# Designing a nanobody against a bacterial DUF2442 protein

The site on this bacterial DUF2442 domain-containing protein poses a mixed chemical problem. A tryptophan, leucines and prolines lie among many acidic side chains and an arginine, spread over helices, strands and loops. A binder has to cover nonpolar surface without cutting charged groups off from water and leaving them unpaired.

Target sequence: MSSRKSTPRTSSSAGTNTFTAEPRAAGIDFTDDTLILRLADGRRLLVPLDWLPRLKNASASDRSRYELIDGGEEIRWPTLDEDLSVPGLLGLPD

Starting binder, a 122-residue nanobody (VHH): QVQLQESGGGLVQAGGSLRLSCAAAGRTRRVKAIGWFRQAPGKEREFVGTMDWSGGRAYYADSVKGRFIISRDNAKNTVYLQMNSLKPEDTAVYYCAASRLSTDIESLYTYWGQGTQVTVSS

Here is the predicted structure of the unmutated complex.
């Protein structure tokens, strides 16, 4: 029991931290047709702007005016009245 | 998880009105929009309209613009579809659905109600 000890039990209870922890935004970039979400854990999520009409139809200036809310769990564009949930974009359960 | 419950369907004469309700329960924190879709017999399900959960903005399919109005009651977590000037072609099962995005793209709606039948007789 304790010879197999620390690794399986401890890591299974808490160990999948990068993929089971609440993901957080570190920043946003745009291409002509894509929102690029940079995650704090180093992943990047590409979201088609077609999914997000308010952002698709916005100026570059308005697109760049975003705030990271709740430590990066949400992203808000005050001038566009748009907010995105990072776990929501990843399809994670509420 | 979000649970959605439609109500208010039924039989109505052409030119009449019905109001459908969609009550949302469960974890609605990430719900951004509630949409209405419908499916007539032998046809693909089609978008009817959607409303932002927080902002009150609505979008409608061209076939229902000016006749259908989406509204909400934040105190009850309920969205309504007011259907006026109903036509026989509006006969369908109507579904409400929730999305984590403010969008008209059906595949982005992840939670669905059971559907309610609306039948418009001539």
């Amino acid at each position: 029991m304790s010879s197999r000890k620390s690794t399986p039990r401890t890591s299974s209870s808490a160990g999948t931290n990068t993929f089971t922890a609440e993901p957080r935004a570190a920043g946003i970039d745009f291409t002509d047709d894509t929102l690029i979400l940079r995650l704090a854990d180093g992943r990047r999520l590409l979201v088609p702007l077609d999914w997000l009409p308010r952002l698709k139809n916005a100026s570059a200036s308005d697109r760049s005016r975003y705030e990271l809310i709740d430590g990066g769990e949400e992203i808000r564009w005050p001038t566009l009245d748009e907010d995105l949930s990072v776990p929501g974009l990843l399809g994670l359960p509420d | 998880q979000v649970q959605l419950q439609e109500s208010g369907g039924g039989l109505v004469q052409a030119g009449g009105s019905l109001r459908l309700s969609c009550a949302a329960a469960g974890r609605t924190r990430r719900v951004k929009a509630i949409g209405w879709f419908r499916q007539a017999p032998g046809k693909e399900r089609e978008f009817v309209g959607t409303m932002d959960w927080s902002g009150g903005r609505a979008y409608y399919a061209d076939s229902v613009k000016g006749r259908f109005i989406i509204s909400r009651d934040n105190a009850k977590n309920t969205v309504y579809l007011q259907m006026n000037s109903l036509k026989p072609e509006d006969t369908a099962v109507y579904y409400c659905a929730a999305s984590r995005l403010s969008t008209d793209i059906e595949s982005l709606y992840t939670y669905w109600g059971q559907g309610t039948q609306v039948t418009v007789s001539s």

Every complex described here is a model, and every binding outcome is computed rather than measured. Residues are numbered sequentially along each chain, not by an antibody scheme. Each step makes one mutation in the working design, the best binder so far, whose three binding loops are called CDR1, CDR2 and CDR3.

## Step 1: p.Gly55Thr

Suppose p.Gly55Thr is introduced into the binder. What happens to binding?

Prediction: It probably weakens. Gly55 in CDR2 has no lasting contact with the target, and the threonine variant cannot be placed reliably, so contacts do not explain the loss. The loop may need a backbone shape that glycine adopts more easily. Gly55 stays.

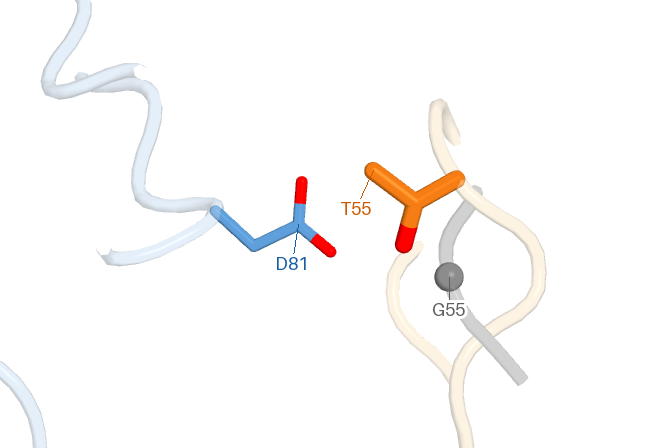
Close-up of p.Gly55Thr, with the old residue gray, the new side chain orange and target Asp81 blue. Here and below, any dashes link polar atoms that lie close in one sampled model; some don't hold up in repeat predictions, and the text doesn't count them.

## Step 2: p.Arg30Leu

How does binding shift if the binder takes on p.Arg30Leu?

Prediction: It likely weakens. Arg30 in CDR1 forms a salt bridge with target Glu22, hydrogen-bonds to Ser85 and rests against Ser85 and Pro87. With leucine, no trustworthy arrangement emerges. A shorter, branched side chain may reach too little of this surface, and the mutation is dropped.

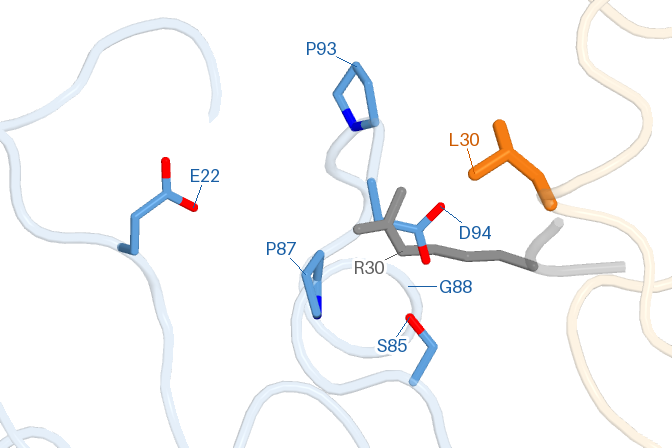
The p.Arg30Leu site, with target residues including Glu22, Ser85 and Pro87.

## Step 3: p.Tyr59Lys

What consequence does p.Tyr59Lys have for binding?

Prediction: Essentially none. Tyr59 in CDR2 only grazes target Pro53, and lysine finds no regular partner, so there seems little to lose or gain. The working design keeps tyrosine.

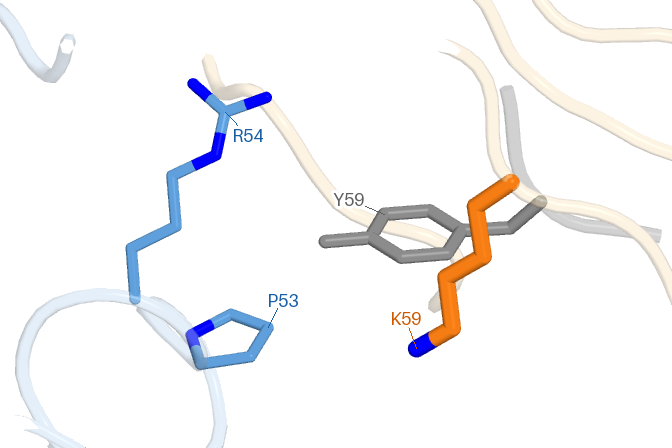
The p.Tyr59Lys site, with target Pro53 and Arg54.

## Step 4: p.Ser102Asn

Is the p.Ser102Asn variant at least as good as the working design?

Prediction: Yes, and it is expected to surpass it. Ser102 in CDR3 merely brushes target Trp51, Pro53, Arg54 and Glu82. Asparagine lies against Arg54 and hydrogen-bonds to Glu82, while binder Tyr111 gains a hydrogen bond to target Asp94. A longer, neutral amide plausibly suits a spot between opposite charges. Asn102 joins the working design.

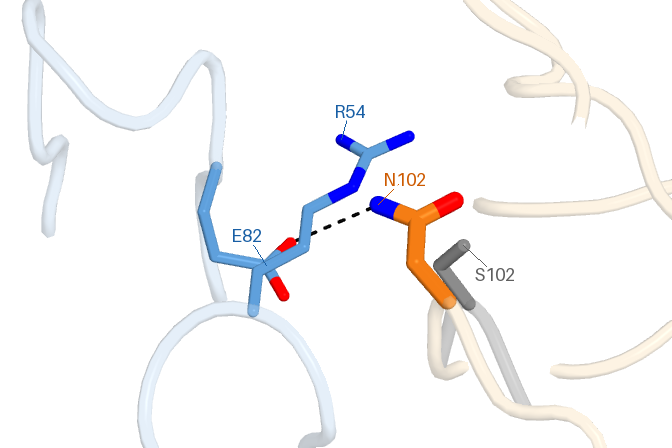
The p.Ser102Asn site, with target Arg54 and Glu82.

## Step 5: p.Arg57Lys

What does p.Arg57Lys do to binding?

Prediction: Nothing notable. Arg57 in CDR2 hydrogen-bonds to the backbone of target Leu80 but presses against Arg54, another positive charge. Lysine leaves both and settles against Asp81. Relief from repulsion may offset the lost contacts. Arg57 is retained.

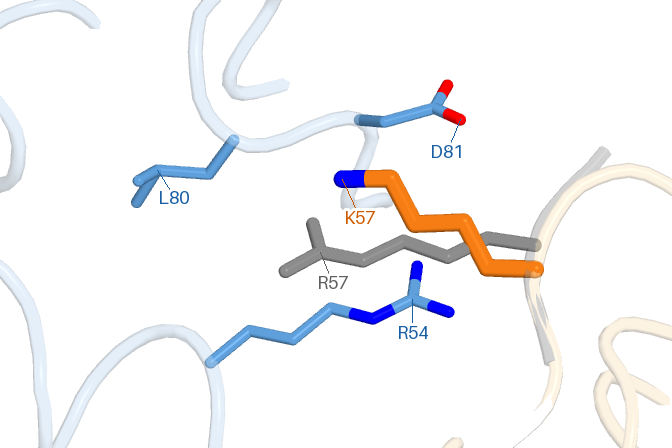
The p.Arg57Lys site, with target Arg54, Leu80 and Asp81.

## Step 6: p.Leu101Gln

Is p.Leu101Gln harmful or helpful?

Prediction: Very harmful, apparently. Leu101 in CDR3 nestles against target Trp51 and Leu52. Glutamine instead hydrogen-bonds to the backbone of Asp83 and Ser85 and touches Leu84, Gly88 and Leu89, and the binder shifts position. Binder Arg30, Arg57 and Arg100 gain salt bridges, but Arg27 loses target Asp94 and Arg30 loses Pro87. The new polar contacts seem a poor substitute for hydrophobic packing, and Leu101 stays.

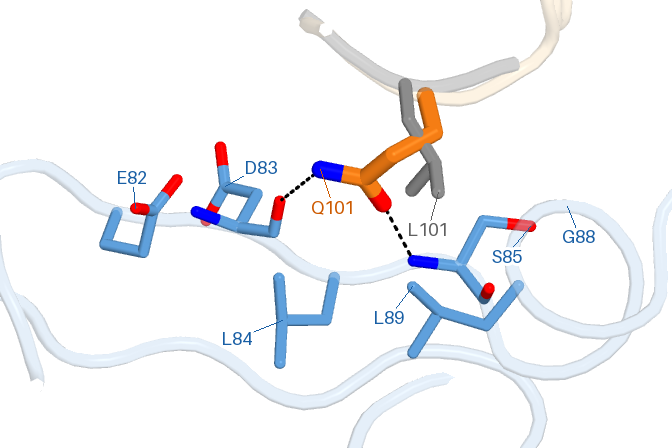
The p.Leu101Gln site, with the old binder overlaid on the new pose and target residues including Asp83, Leu84, Ser85 and Leu89.

## Step 7: p.Arg27Ile

Suppose the binder carries p.Arg27Ile. What happens to binding?

Prediction: Probably little change. Arg27 in CDR1 lies against target Asp94 and hydrogen-bonds to its backbone, whereas isoleucine makes no persistent contact. Its neighbours appear to compensate: binder Thr28 now touches and hydrogen-bonds to Asp94, and Arg29 forms a salt bridge with target Asp70. The mutation is not carried forward.

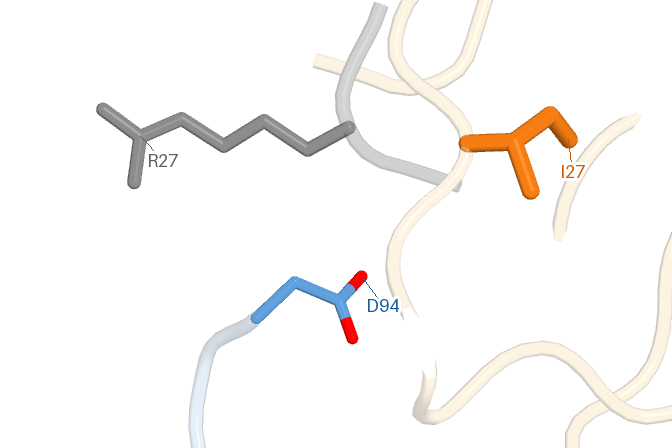
The p.Arg27Ile site, with target Asp94.

## Step 8: p.Leu108Gly

How does binding respond to p.Leu108Gly?

Prediction: It likely weakens sharply. Leu108 in CDR3 leans on target Trp51, and without its side chain the model finds no convincing complex. Lost cover for the tryptophan ring is a plausible cause, as is a looser loop. Leu108 remains.

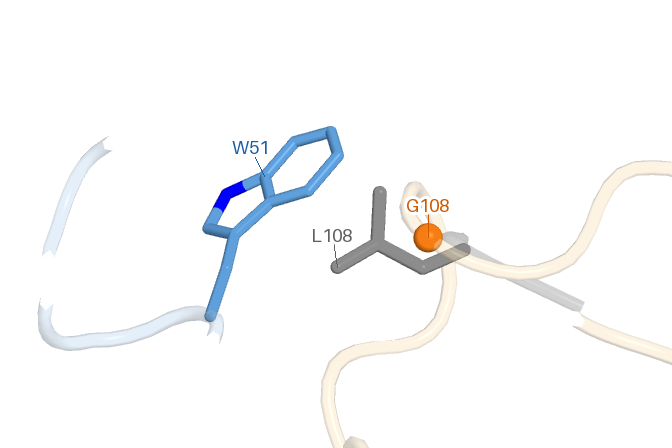
The p.Leu108Gly site, with target Trp51.

## Step 9: p.Arg30Tyr

What is the consequence of p.Arg30Tyr for binding?

Prediction: Modelled binding becomes stronger. In the current working design, Arg30 touches target Pro87 and Asp94 and hydrogen-bonds to the Pro93 backbone, with no Glu22 salt bridge. Tyrosine gives up that hydrogen bond and lies across Pro87, Gly88 and Asp94, while binder Lys32 gains contact with target Leu84. A flat ring may fit this proline and glycine surface better than either arginine or leucine. Tyr30 is adopted.

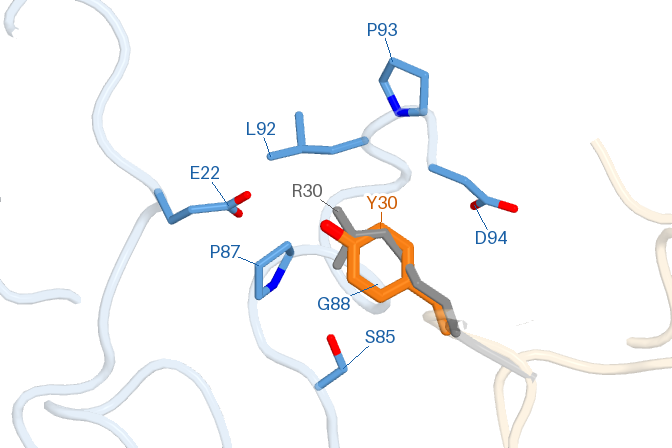
The p.Arg30Tyr site, with target residues including Pro87, Gly88 and Asp94.

## Step 10: p.Arg100His

With the working design as the bar, does p.Arg100His clear it?

Prediction: No, it falls far short. Arg100 in CDR3 hydrogen-bonds to the backbone of target Gly88 and Leu92 and forms a salt bridge with Asp94. Histidine keeps only the packing against Gly88, probably because it is shorter and mostly uncharged. Binder Arg29 gains a backbone hydrogen bond to Asp94, but Lys32 loses target Leu84 and Leu101 loses Leu52. Arg100 stays.

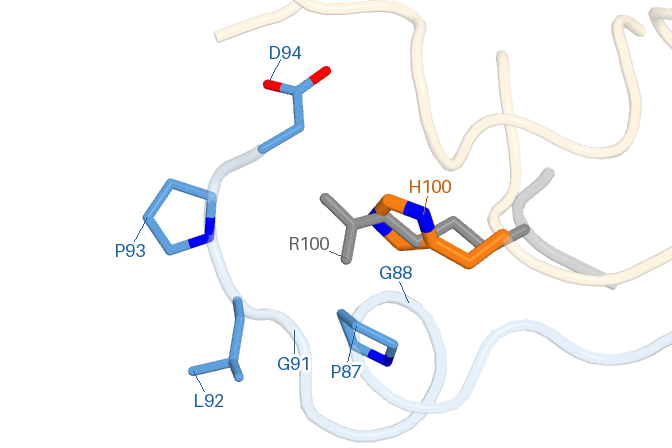
The p.Arg100His site, with target residues including Gly88, Leu92 and Asp94.

## Step 11: p.Thr110Val

What does p.Thr110Val do to binding?

Prediction: Computed binding holds steady. Neither residue at this CDR3 position engages the target consistently, so exchanging a hydroxyl for a methyl group seems to matter little. Thr110 is kept.

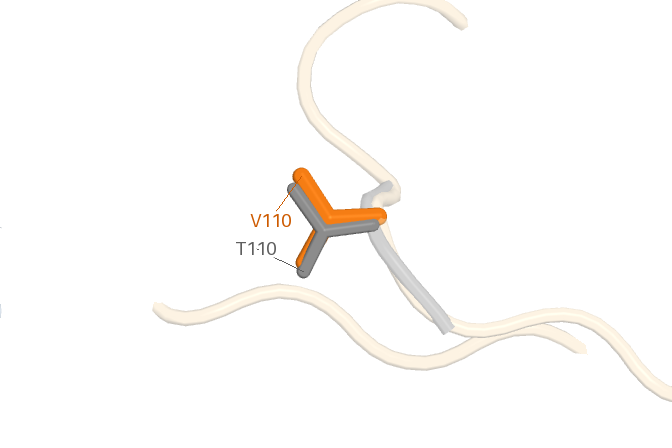
The p.Thr110Val site, with no target residue near enough to draw.

## Step 12: p.Thr103Ala

Does p.Thr103Ala help or harm?

Prediction: It apparently does great harm. Thr103 in CDR3 hydrogen-bonds to the backbone of target Trp51. Alanine lacks the hydroxyl, which may help hold the loop against the tryptophan, although the variant's placement is too uncertain to confirm this. Thr103 remains.

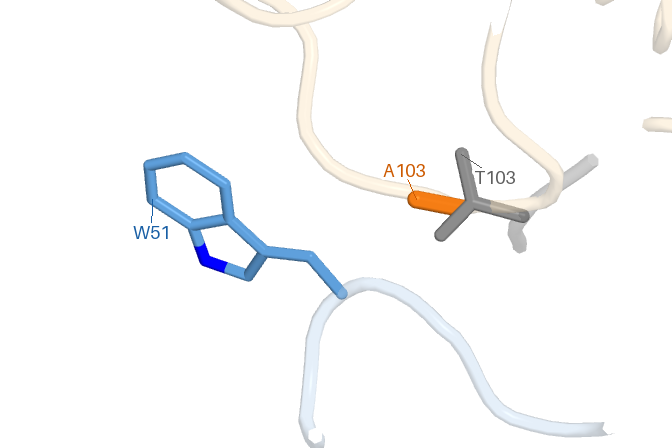
The p.Thr103Ala site, with target Trp51.

## Step 13: p.Arg27Gln

Suppose p.Arg27Gln is introduced. What becomes of binding?

Prediction: It probably changes very little. In this comparison, arginine and glutamine both rest against target Asp94. Together with the isoleucine result, this suggests that binder position 27 needs no positive charge. The working design keeps Arg27.

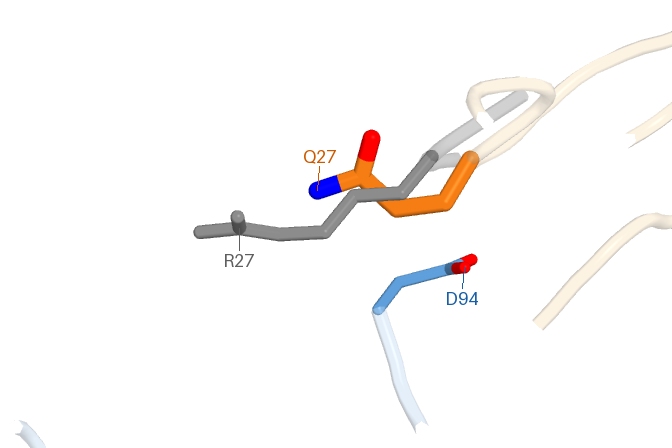
The p.Arg27Gln site, with target Asp94.

## Step 14: p.Asp52Ser

How does binding shift with p.Asp52Ser?

Prediction: It probably strengthens. Asp52 in CDR2 forms a salt bridge with target Arg54, whereas serine only skims Arg54 and Asp81. The benefit may come through binder Arg57, which stops crowding Arg54 with its like charge, hydrogen-bonds to it through its own backbone, and gains a hydrogen bond to the target Thr79 backbone. Binder Arg29 also trades a salt bridge with target Glu22 for a backbone hydrogen bond to Asp94. Ser52 is carried forward.

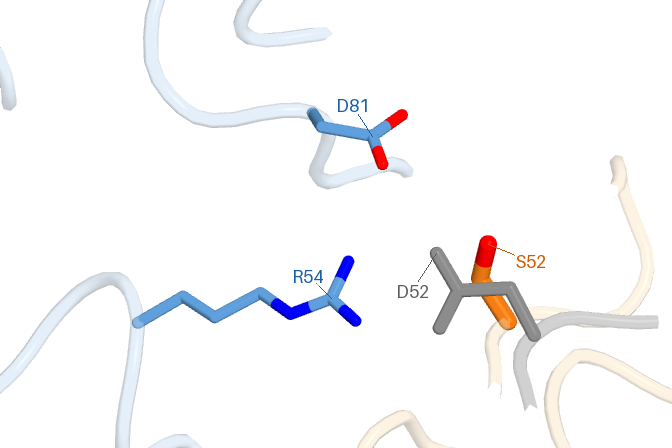
The p.Asp52Ser site, with target Arg54 and Asp81.

## Step 15: p.Asn102Asp

What consequence does p.Asn102Asp have?

Prediction: Modelled binding becomes much weaker. Binder Asn102 touches target Arg54 and Glu82 and hydrogen-bonds to the latter. Aspartate forms a salt bridge with Arg54 but loses Glu82, which it presumably repels. Although binder Arg100 regains its salt bridge with target Asp94, Arg29 lets go of that residue and Arg57 loses its bond to Thr79. Asn102 stays.

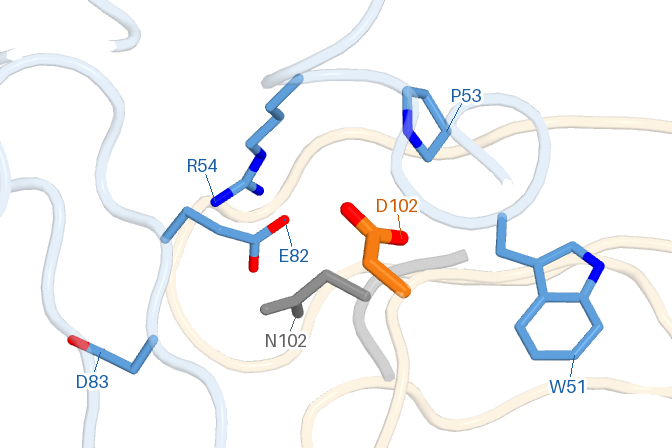
The p.Asn102Asp site, with target residues including Arg54, Glu82 and Asp83.

## Step 16: p.Lys32Asn

Does the p.Lys32Asn variant at least match the working design?

Prediction: No, it is expected to fall well below it. Lys32 in CDR1 forms salt bridges with target Glu74 and Asp83 and runs along the strand from Asp83 to Ser85. The asparagine variant yields no dependable complex, probably lacking both the reach and the charge for this acidic patch. Lys32 is retained.

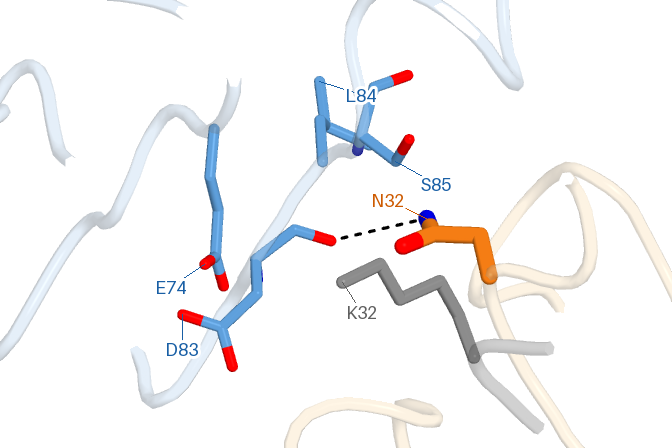
The p.Lys32Asn site, with target Glu74, Asp83, Leu84 and Ser85.

## The design with p.Arg30Tyr, p.Asp52Ser and p.Ser102Asn

The best design overall carries these three mutations. It is predicted to bind far better than the starting nanobody, and its interface is modelled with confidence.

Final sequence: QVQLQESGGGLVQAGGSLRLSCAAAGRTRYVKAIGWFRQAPGKEREFVGTMSWSGGRAYYADSVKGRFIISRDNAKNTVYLQMNSLKPEDTAVYYCAASRLNTDIESLYTYWGQGTQVTVSS

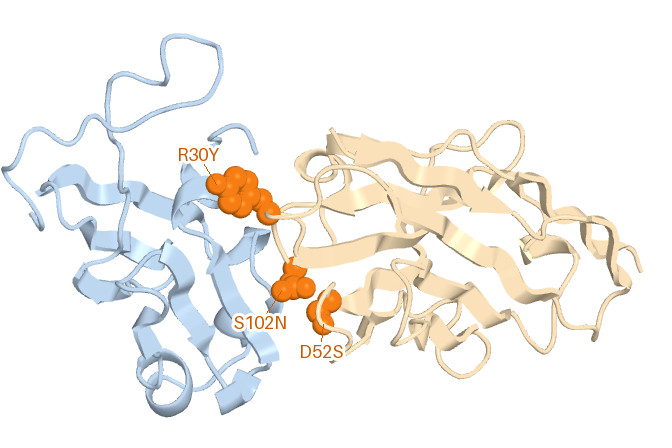
The whole final complex, with the target pale blue, the binder pale orange and the side chains that differ from the start as orange spheres.

## What does this target want from a binder?

The predictions favor hydrophobic cover for target Trp51, supplied by binder Leu101, Leu108 and the untested Ile105, with Thr103 hydrogen-bonding to the tryptophan's backbone. They also favor long, positive side chains at two positions: Lys32 for target Glu74 and Asp83, and Arg100 for the backbone of Gly88 and Leu92.

Among the residues tried, the models prefer an aromatic ring at binder position 30, over target Pro87 and Gly88, and a neutral amide at 102, between Arg54 and Glu82. A small, neutral serine at binder position 52 seems to help indirectly. Positions 27, 57, 59 and 110 tolerate the mutations tested without gain.

The predictions argue against making binder Leu101 polar, trimming Thr103 or Leu108, replacing Lys32 or Arg100 with shorter neutral residues, putting an acid at 102, or giving Gly55 a branched side chain. A new salt bridge alone is a poor guide here, since some variants gain one and fare far worse, while another gives one up and improves.